# An antibody Fv against a carboxypeptidase regulatory-like domain

## The covered surface

The binder covers a patch of β-strands and a charged connecting loop on a carboxypeptidase regulatory-like domain-containing protein from Hydrogenophaga. On the strands, small residues lie among lysines and a glutamate.

Target sequence: MPPFLSRPAARWAPVLLTGALAWPGLSSAHSLLLVCQPAADNMVQCKGEFSDGSDAAGMAVSVKAYDERVLAKGTLGGDSTWRFHPPEGEYFVRLEDGGEHSVEVDHTDVKP

Starting Fv: VH: QITLKESGPTLVKPTQTLTLTCTVSGFSLTKYDVHWIRQPPGKALEWLGVIYKSGATLYNAAFMSRLTITKDNSKNQVVLTMNNMDPVDTATYYCARSEEYSRDDTYWGQGTLVTVSS VL: DIQMTQSPSSLSASVGDRVTITCKASQDVGKFLAWYQQKPGKAPKLLIYDASKRATGVPDRFSGSGYGTDFTFTISSLQPEDIATYFCQQDHMAPYTFGQGTKLEIK

Co-folded model of the target and the binder:
């Protein structure tokens, strides 16, 4: 995380690891994926998952202003989606597990 | 020991500006957010606003035209300023600490009653 | 603003009784619902957060459940020291609104 940058959303690409190892105690790398799209009734719907296809249901999601104000909080439902009414102005959506995994989508990346 | 203590005037005349200070101990204002909440006598609690550890603020829209929250991290102080006080603003005013990822770390001050009357 | 409506507004129960209080949000708040206890002349004390998690030091007789708009707070076996007013609060979205409270008395 850069310490002095504004909070621009970053588009996260999945990291694919080829050549899986068979040894005990090694795990496939997985990263959070988050896609947000316009939805009905002037809402935004976001869907999260891990790059290995496992679901992110129940994970924390938030809408934040660039100055770190928390505009809304939610959790991904059983379908791994969450809807919110977008705030006016600049924002980003953060999906995280409360630990070391997180991903952000900038409001300018909310696309059909 | 974590403490928050509200201080300031207990009586304010209509139209005057209220200034309350929340003095904190046992934690750093660089690591925790501080909220202001008030409770009119016999009524529900009303959330007024928050100053985040970053210094950014978010206000209840009902009060934002006359409400300012500031802080001084080195003095362990959070200051509420509310302009144009009215008798309906009579309430006990609380400051409370929170942390974004853990509500379990929530602590409240004891509160201070502010009466607004002529 | 999200309105929080509690039921009942007051109740009276005996020591050992199970007590149930409900809270309804006017909009979906997910799990972001807290329960507070407030004794006369004191600040509110957090009992339950994230709908069902007990705050540190809160006895096991206090519990919460619910998701979305409908939430329940339960005291499994009422104790004399539980005389208080109980409030719900949503922290999904500012302003972080509170219920009007439920005044609990012991018979």
């Amino acid at each position: 995380m850069p310490p002095f940058l504004s909070r621009p959303a970053a588009r996260w690409a999945p990291v694919l690891l080829t050549g899986a190892l068979a040894w005990p105690g090694l795990s496939s790398a997985h990263s959070l994926l988050l896609v947000c799209q316009p939805a009905a009734d002037n809402m935004v719907q976001c869907k999260g998952e891990f790059s290995d296809g496992s679901d992110a249901a129940g994970m924390a999601v938030s809408v934040k202003a660039y100055d770190e104000r928390v505009l809304a909080k939610g959790t991904l439902g059983g379908d791994s989606t969450w809807r919110f009414h977008p705030p006016e102005g600049e924002y980003f959506v953060r999906l995280e597990d409360g630990g070391e995994h997180s991903v952000e989508v900038d409001h300018t990346d909310v696309k059909p | 020991q974590i403490t928050l203590k509200e201080s300031g005037p207990t009586l304010v005349k209509p139209t005057q500006t209220l200034t309350l200070t929340c003095t904190v101990s046992g934690f750093s204002l660089t690591k925790y957010d501080v909220h202001w909440i008030r409770q009119p006598p016999g009524k529900a609690l009303e959330w007024l606003g928050v100053i985040y550890k970053s210094g950014a603020t978010l206000y209840n829209a009902a009060f934002m035209s006359r409400l300012t929250i500031t802080k001084d991290n080195s003095k362990n102080q959070v200051v509420l300023t509310m302009n144009n006080m009215d008798p309906v603003d009579t309430a006990t005013y609380y400051c409370a600490r929170s942390e974004e990822y853990s509500r379990d770390d929530t602590y409240w001050g004891q509160g201070t009653l502010v009466t607004v009357s002529s | 603003d999200i309105q929080m409506t509690q039921s009942p507004s007051s109740l009276s129960a005996s020591v050992g009784d199970r007590v149930t209080i409900t809270c309804k949000a006017s909009q979906d708040v997910g799990k972001f619902l807290a329960w507070y206890q407030q004794k006369p002349g004191k600040a509110p004390k957090l009992l339950i957060y994230d709908a069902s998690k007990r705050a540190t030091g809160v006895p096991d007789r206090f519990s919460g459940s619910g998701y979305g708009t409908d939430f329940t707070f339960t005291i499994s076996s009422l104790q004399p020291e539980d005389i208080a007013t109980y409030f719900c609060q949503q922290d999904h979205m500012a302003p972080y609104t509170f219920g009007q409270g439920t005044k609990l008395e012991i018979k």

Binder residues are marked HC (heavy chain) or LC (light chain), unmarked residues are the target's, and numbering is sequential along each chain. All structures and outcomes here are a structural model's predictions, plausible but untested by experiment. Each variant is compared with the parent sequence, the best design up to that point.

## CDR-H3 and the rim

HC Tyr101Phe removes the hydroxyl from a CDR-H3 ring that lies against Glu96 and hydrogen-bonds to it. The variant ranks better and becomes the parent sequence. The ring now rests on Ala60, Ser62 and Lys73, and HC Glu100 gains a backbone hydrogen bond to Lys73. Released from Glu96, the ring probably settles more snugly onto the strands.

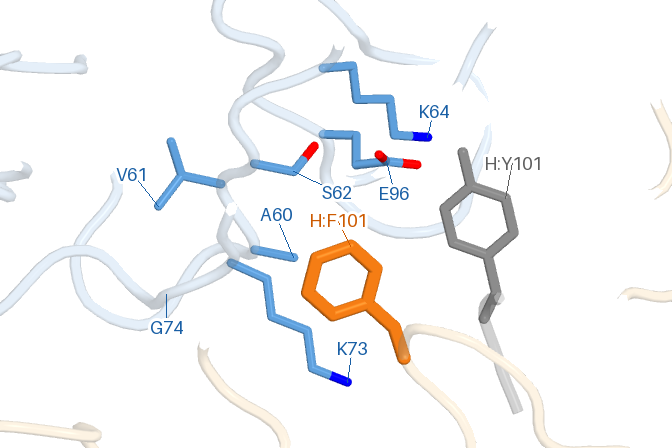
HC Tyr101Phe, old side chain gray and new orange, with target residues Ala60, Val61, Ser62, Lys64, Lys73, Gly74 and Glu96 in blue. Throughout, dashed lines are the polar contacts of just the one model drawn; the text counts only contacts that most of the models share.

HC Thr57Gln/LC Met93Ile alters the rim, where the threonine grazes Arg69 and the methionine brushes Leu71 and Ala72. It ranks worse. The glutamine stays peripheral and the isoleucine packs against Ala72, so the contacts do not explain the decline.

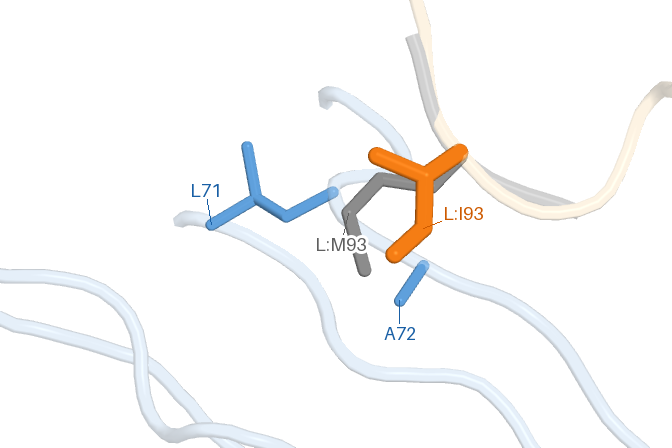
LC Met93Ile beside target Leu71 and Ala72.

## The Arg69 loop and the Lys73 strand

HC Tyr52Trp enlarges a CDR-H2 ring that covers Arg69 and Val70 and hydrogen-bonds to the Val70 backbone. The ranking hardly moves, and the parent sequence stays. Tryptophan keeps the packing without the hydrogen bond, while HC Ala56 loses touch with Asp67. An aromatic face may be enough here.

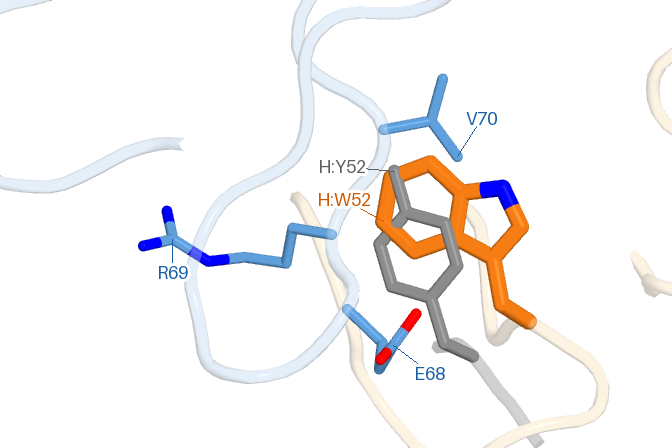
HC Tyr52Trp with target Glu68, Arg69 and Val70.

LC Phe32Trp/LC His92Tyr replaces a CDR-L1 ring lying along Lys73, Gly74 and Thr75, and a CDR-L3 histidine that hydrogen-bonds to the Lys73 backbone through both main chain and side chain. This variant ranks far worse. Tryptophan keeps the packing and bonds to the Lys73 backbone, but tyrosine merely leans on Ala72 and Lys73. Packing is also lost at HC Tyr52, LC Lys31 and LC Asp91. The histidine's missing bonds are a plausible cause, though the edits are not separated.

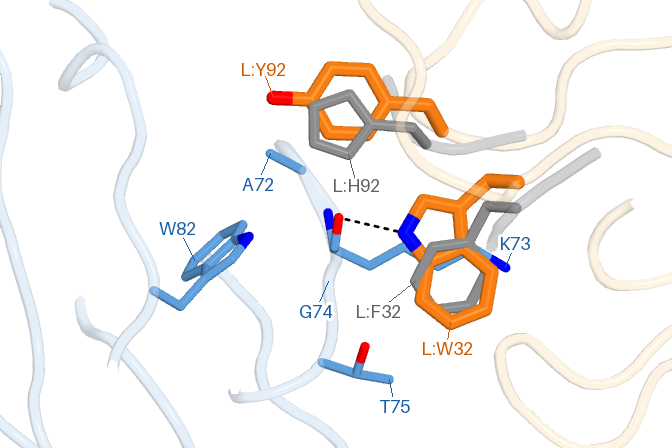
LC Phe32Trp/LC His92Tyr with target Ala72, Lys73, Gly74, Thr75 and Trp82.

In HC Ala56Ser/HC Glu100Gly, the outgoing alanine touches Asp67, while the glutamate forms a salt bridge with Lys64, rests on Val70 and makes a backbone hydrogen bond to Lys73. The pair ranks far worse, and the model cannot place the binder reliably. Glycine removes the charge and may loosen CDR-H3, making it the likelier cause.

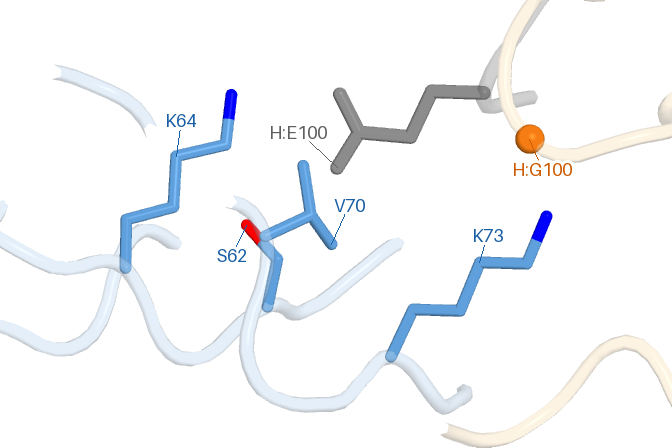
HC Glu100Gly, laid onto the parent's pose, with target Ser62, Lys64, Val70 and Lys73.

HC Tyr52Arg/HC Thr57Val exchanges the ring over Arg69 and Val70 and the threonine at the edge of Arg69. The result ranks far worse, with no dependable binding geometry. An arginine facing Arg69 could be repelled, although the valine may contribute.

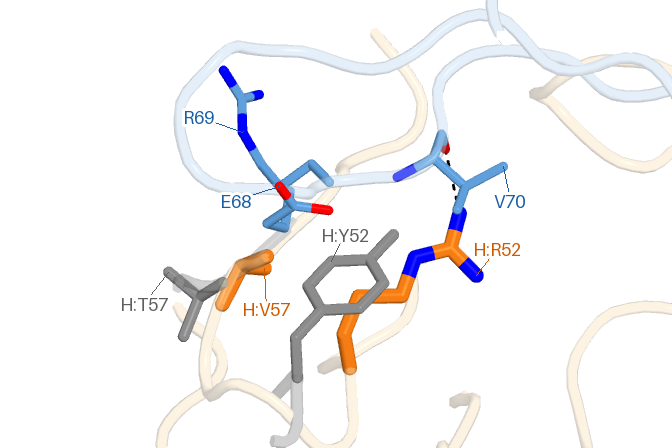
HC Tyr52Arg/HC Thr57Val near target Glu68, Arg69 and Val70.

HC Thr57Gln/LC Asp91Gly changes that same threonine and a CDR-L3 aspartate that sits against Lys73 in a salt bridge. It ranks far worse. No trustworthy complex emerges, plausibly because Lys73 loses its charge partner.

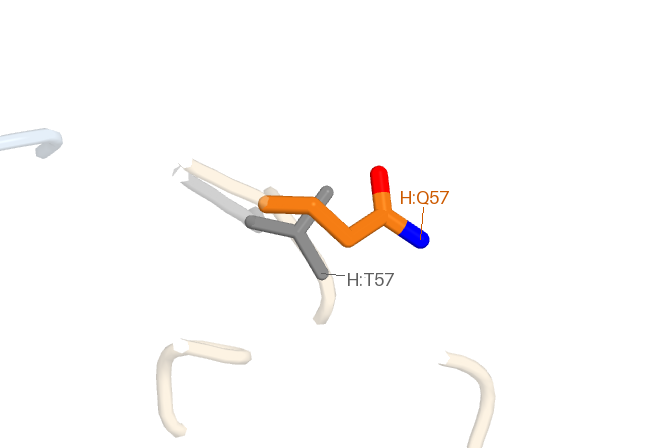
HC Thr57Gln, with no target residue near enough to draw.

## CDR-H2 beside Asp67

HC Ser54Ile/HC Thr57Ala replaces small polar residues that only skim Asp67 and Arg69, respectively. The variant ranks worse. Isoleucine reaches Glu68, alanine stays marginal, and HC Glu100 switches its salt bridge from Lys64 to Lys73. Losing the Lys64 pairing may outweigh the added packing.

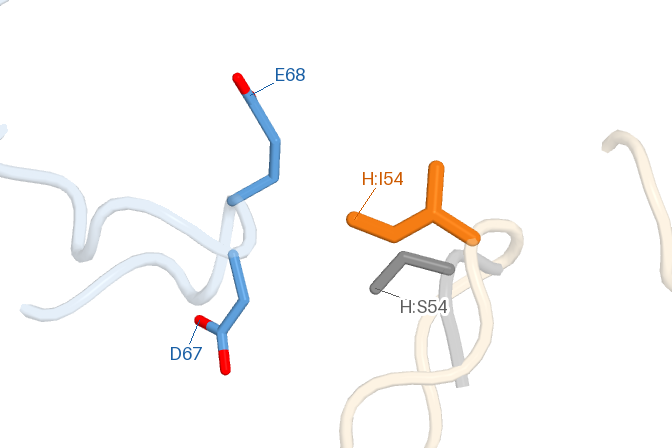
HC Ser54Ile with target Asp67 and Glu68.

HC Ala56Ser, now alone, adds a hydroxyl to the residue touching Asp67. It ranks level with the parent sequence and is not kept. Serine retains the contact and hydrogen-bonds to the Asp67 backbone, perhaps only repaying the cost of shedding water. This points to HC Glu100Gly as the damaging half of the earlier pair.

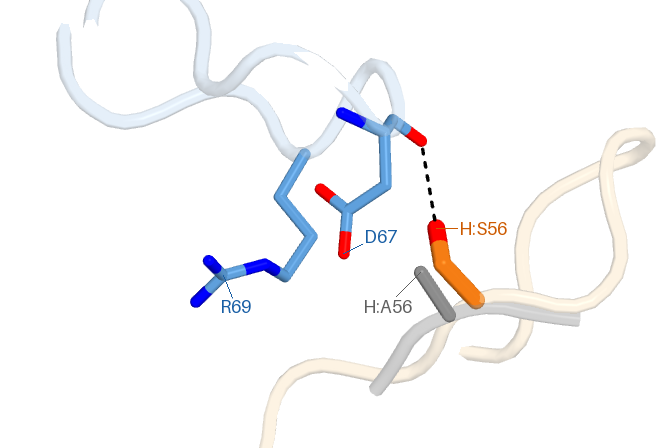
HC Ala56Ser with target Asp67 and Arg69.

## CDR-H3 over the strands

HC Thr57Gln/HC Phe101Tyr lengthens the residue near Arg69 and returns the hydroxyl to the ring on Ala60, Ser62 and Lys73. This combination ranks worse. The glutamine remains marginal, while tyrosine bonds to Glu96 again and leaves Ser62 and Lys73. The HC Glu100 backbone bond to Lys73 disappears, as does LC Phe32 packing against Thr75. The reversal supports the idea that the hydroxyl draws the ring from a better seat.

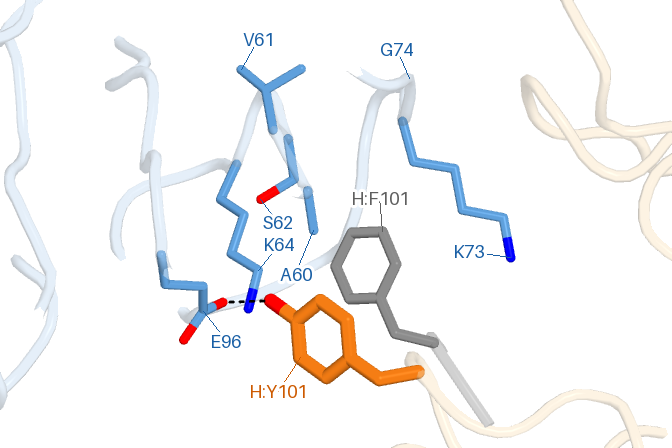
HC Phe101Tyr with target Ala60, Val61, Ser62, Lys64, Lys73, Gly74 and Glu96.

HC Thr30Ser/HC Glu100Gly/LC Ala94Thr changes the glutamate paired with Lys64, plus two residues without lasting target contact. It ranks far worse, and the binder's placement is uncertain. Both variants carrying this glycine behave alike, which suggests that the interface depends on the glutamate.

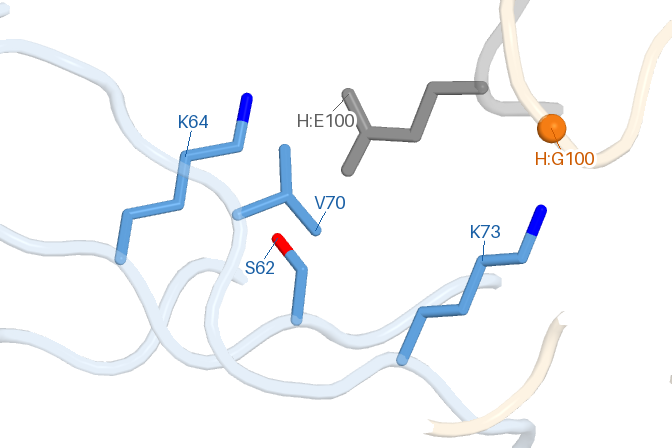
HC Glu100Gly, overlaid on the parent's pose, near target Ser62, Lys64, Val70 and Lys73.

HC Tyr52Asn/HC Phe101Trp/LC Phe32Met replaces three rings: the first on Arg69 and Val70, the second on Ala60, Ser62 and Lys73, and the third along Lys73 to Thr75. The variant ranks better, and all three edits pass into the parent sequence. Tryptophan extends its packing to Val61 and Gly74 and hydrogen-bonds to Glu96. Asparagine bonds to the Asp67 backbone, methionine keeps Lys73 and Gly74, and HC Glu100 now lies near the like-charged Glu96. The indole may drive the gain by combining phenylalanine's seat with tyrosine's polar partner, but no variant isolates it.

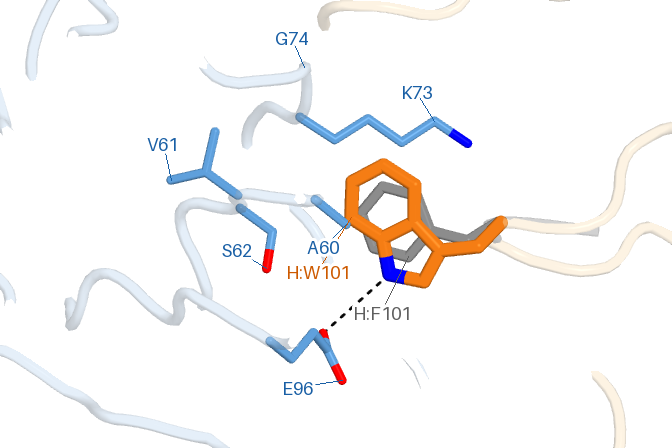
HC Phe101Trp with target Ala60, Val61, Ser62, Lys73, Gly74 and Glu96.

## The light chain near Trp82

LC His92Tyr alone replaces the histidine bonded to the Lys73 backbone, which in this parent also touches Trp82. It ranks far worse. Tyrosine keeps the main-chain bond, but its side chain turns to Ala72, Trp82, Phe84 and the His85 backbone. HC Leu58 gains contact with Arg69, and HC Arg103 comes near the like-charged Lys73. The new contacts apparently cannot replace histidine's side-chain bond to Lys73, which the earlier tyrosine variant also lacks.

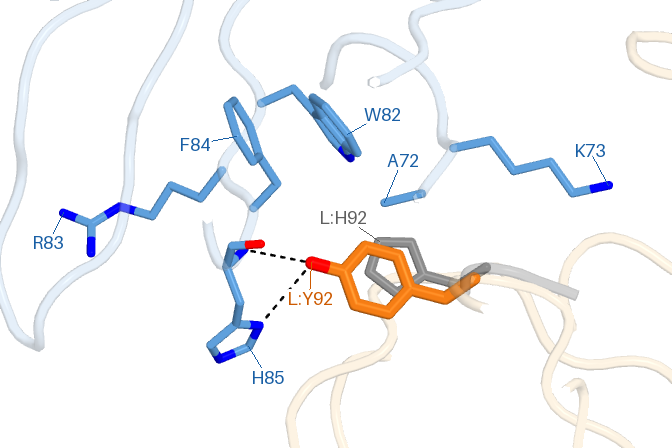
LC His92Tyr with target Ala72, Lys73, Trp82, Arg83, Phe84 and His85.

HC Leu58Thr/LC Met32Gln puts polar residues in place of a leucine brushing Arg69 and Val70 and the methionine on Lys73 and Gly74. Together they rank worse. Threonine hydrogen-bonds to the Val70 backbone, and glutamine to Trp82 and the Lys73 backbone. The binder shifts: HC Ala56 trades Asp67 and Arg69 for Glu68, the light chain reaches Met43 and Phe84, and the HC Glu100 bridge to Lys64 breaks. The new bonds seem to come at the expense of a better alignment.

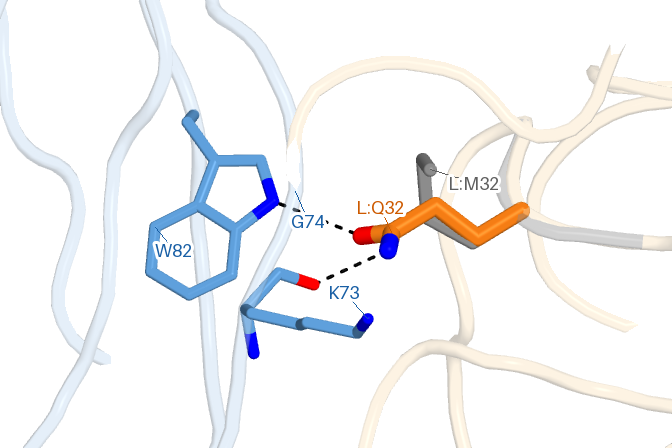
LC Met32Gln, with the old binder laid onto the new pose, beside target Lys73, Gly74 and Trp82.

## The heavy-chain loops and the light-chain flank

HC Ser54Arg/HC Gly55Asn/HC Glu100Arg alters two CDR-H2 residues with no persistent contact and reverses the charge facing Lys64 and Glu96. The variant ranks far worse and has no well-defined docking position. Arginine might complement Glu96, but repulsion from Lys64 and Lys73 probably dominates. The CDR-H2 edits may also play a part.

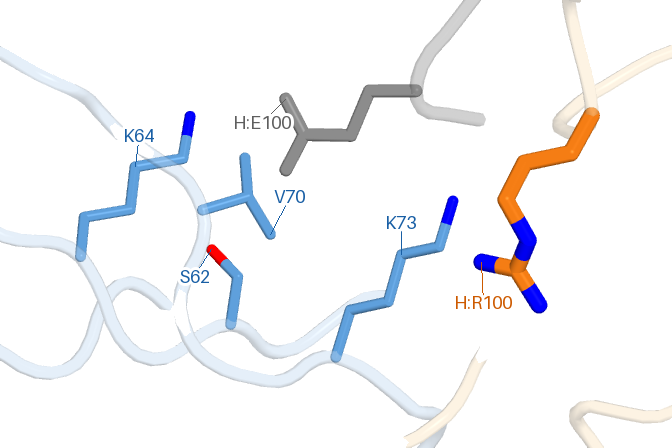
HC Glu100Arg, laid onto the parent's pose, with target Ser62, Lys64, Val70 and Lys73.

HC Asn52Tyr/LC Lys31Gln replaces the asparagine bonded to the Asp67 backbone and a CDR-L1 lysine that just reaches Thr75. It ranks better and becomes the parent sequence. Tyrosine again covers Arg69 and Val70 and bonds to the Val70 backbone, while glutamine settles against Thr75. Either contact could account for the gain, and the earlier asparagine may simply have been carried along by its companion edits.

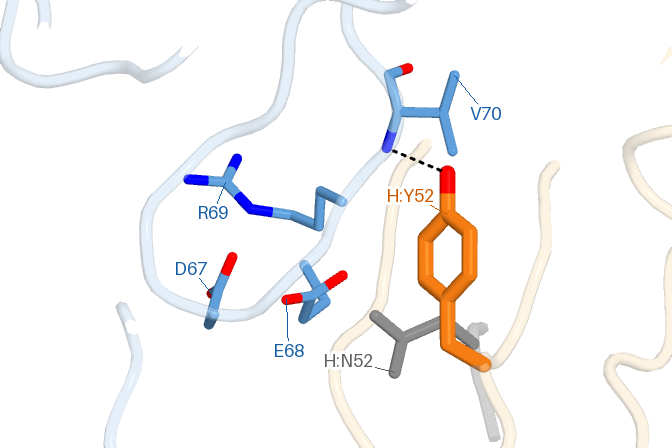
HC Asn52Tyr with target Asp67, Glu68, Arg69 and Val70.

HC Tyr52Trp/LC His92Tyr/LC Tyr96Val changes the ring on Arg69 and Val70, the histidine on the Lys73 backbone, and a tyrosine in faint contact with Val70. This set ranks far worse, leaving no reliable model of the complex. The histidine edit is the leading suspect, since it is harmful alone whereas the tryptophan was neutral in an earlier parent.

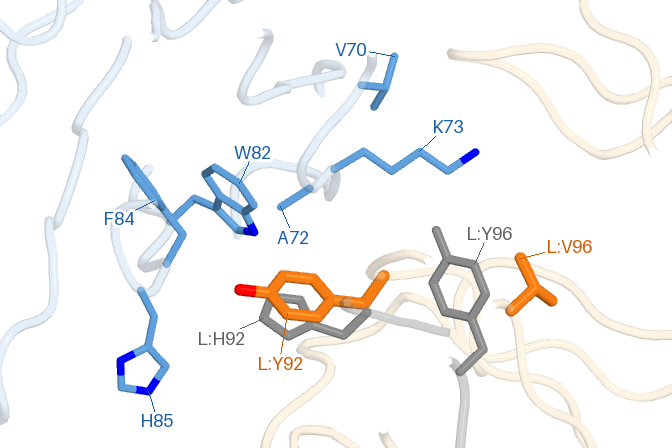
LC His92Tyr/LC Tyr96Val with target Val70, Ala72, Lys73, Trp82, Phe84 and His85.

HC Thr57Gln by itself lengthens the side chain that grazes Arg69. The ranking is essentially unchanged, and the edit is dropped. Glutamine is just as peripheral, which suggests that its earlier partners, LC Met93Ile, LC Asp91Gly and HC Phe101Tyr, caused those declines, albeit in a different parent.

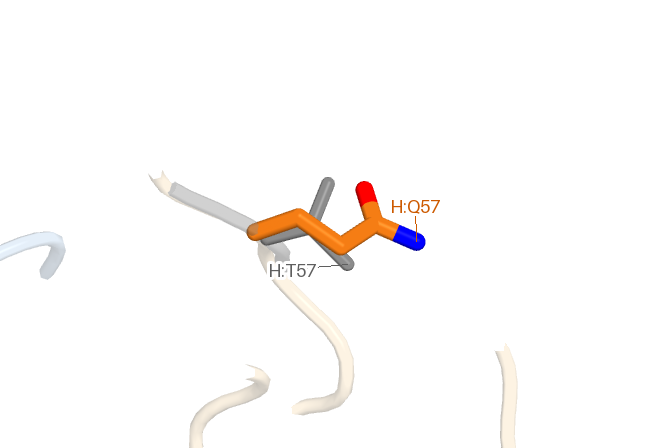
HC Thr57Gln, with no target residue within drawing range.

## The whole interface

The best design carries HC Tyr101Trp/LC Lys31Gln/LC Phe32Met. It ranks far better than the starting Fv, and its interface is predicted with confidence.

Best design: VH: QITLKESGPTLVKPTQTLTLTCTVSGFSLTKYDVHWIRQPPGKALEWLGVIYKSGATLYNAAFMSRLTITKDNSKNQVVLTMNNMDPVDTATYYCARSEEWSRDDTYWGQGTLVTVSS VL: DIQMTQSPSSLSASVGDRVTITCKASQDVGQMLAWYQQKPGKAPKLLIYDASKRATGVPDRFSGSGYGTDFTFTISSLQPEDIATYFCQQDHMAPYTFGQGTKLEIK

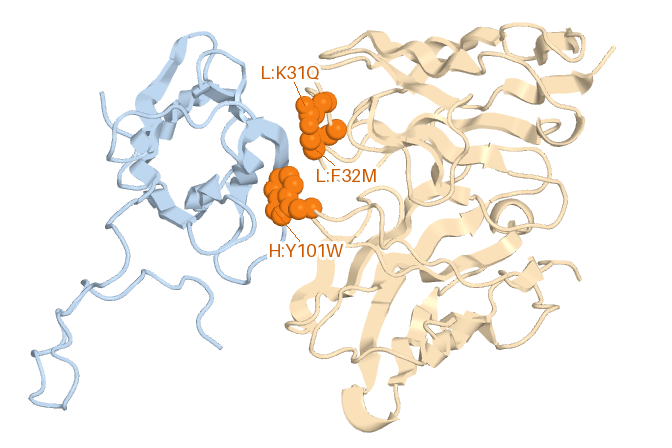
The whole final complex, target pale blue and binder pale orange, with side chains that differ from the start as orange spheres.

The predictions favor acidic partners for the target's lysines, HC Glu100 for Lys64 and LC Asp91 for Lys73, with LC His92 hydrogen-bonded to the Lys73 backbone. At HC 101 they favor an aromatic ring seated on Ala60, Ser62 and Lys73: phenylalanine ranks above tyrosine, and the best design's tryptophan also reaches Glu96. Tyrosine at HC 52 suits Arg69 and Val70, with tryptophan tolerated. LC Met32 and LC Gln31 cover Lys73 to Thr75, though neither is tested alone.

The predictions argue against tyrosine at LC 92 and against removing either acid. Less certainly, they also disfavor arginine facing Lys64 or Arg69. Extra packing or hydrogen bonds at the CDR-H2 rim bring no predicted benefit, and variants that gain them while losing the Lys64 salt bridge rank worse.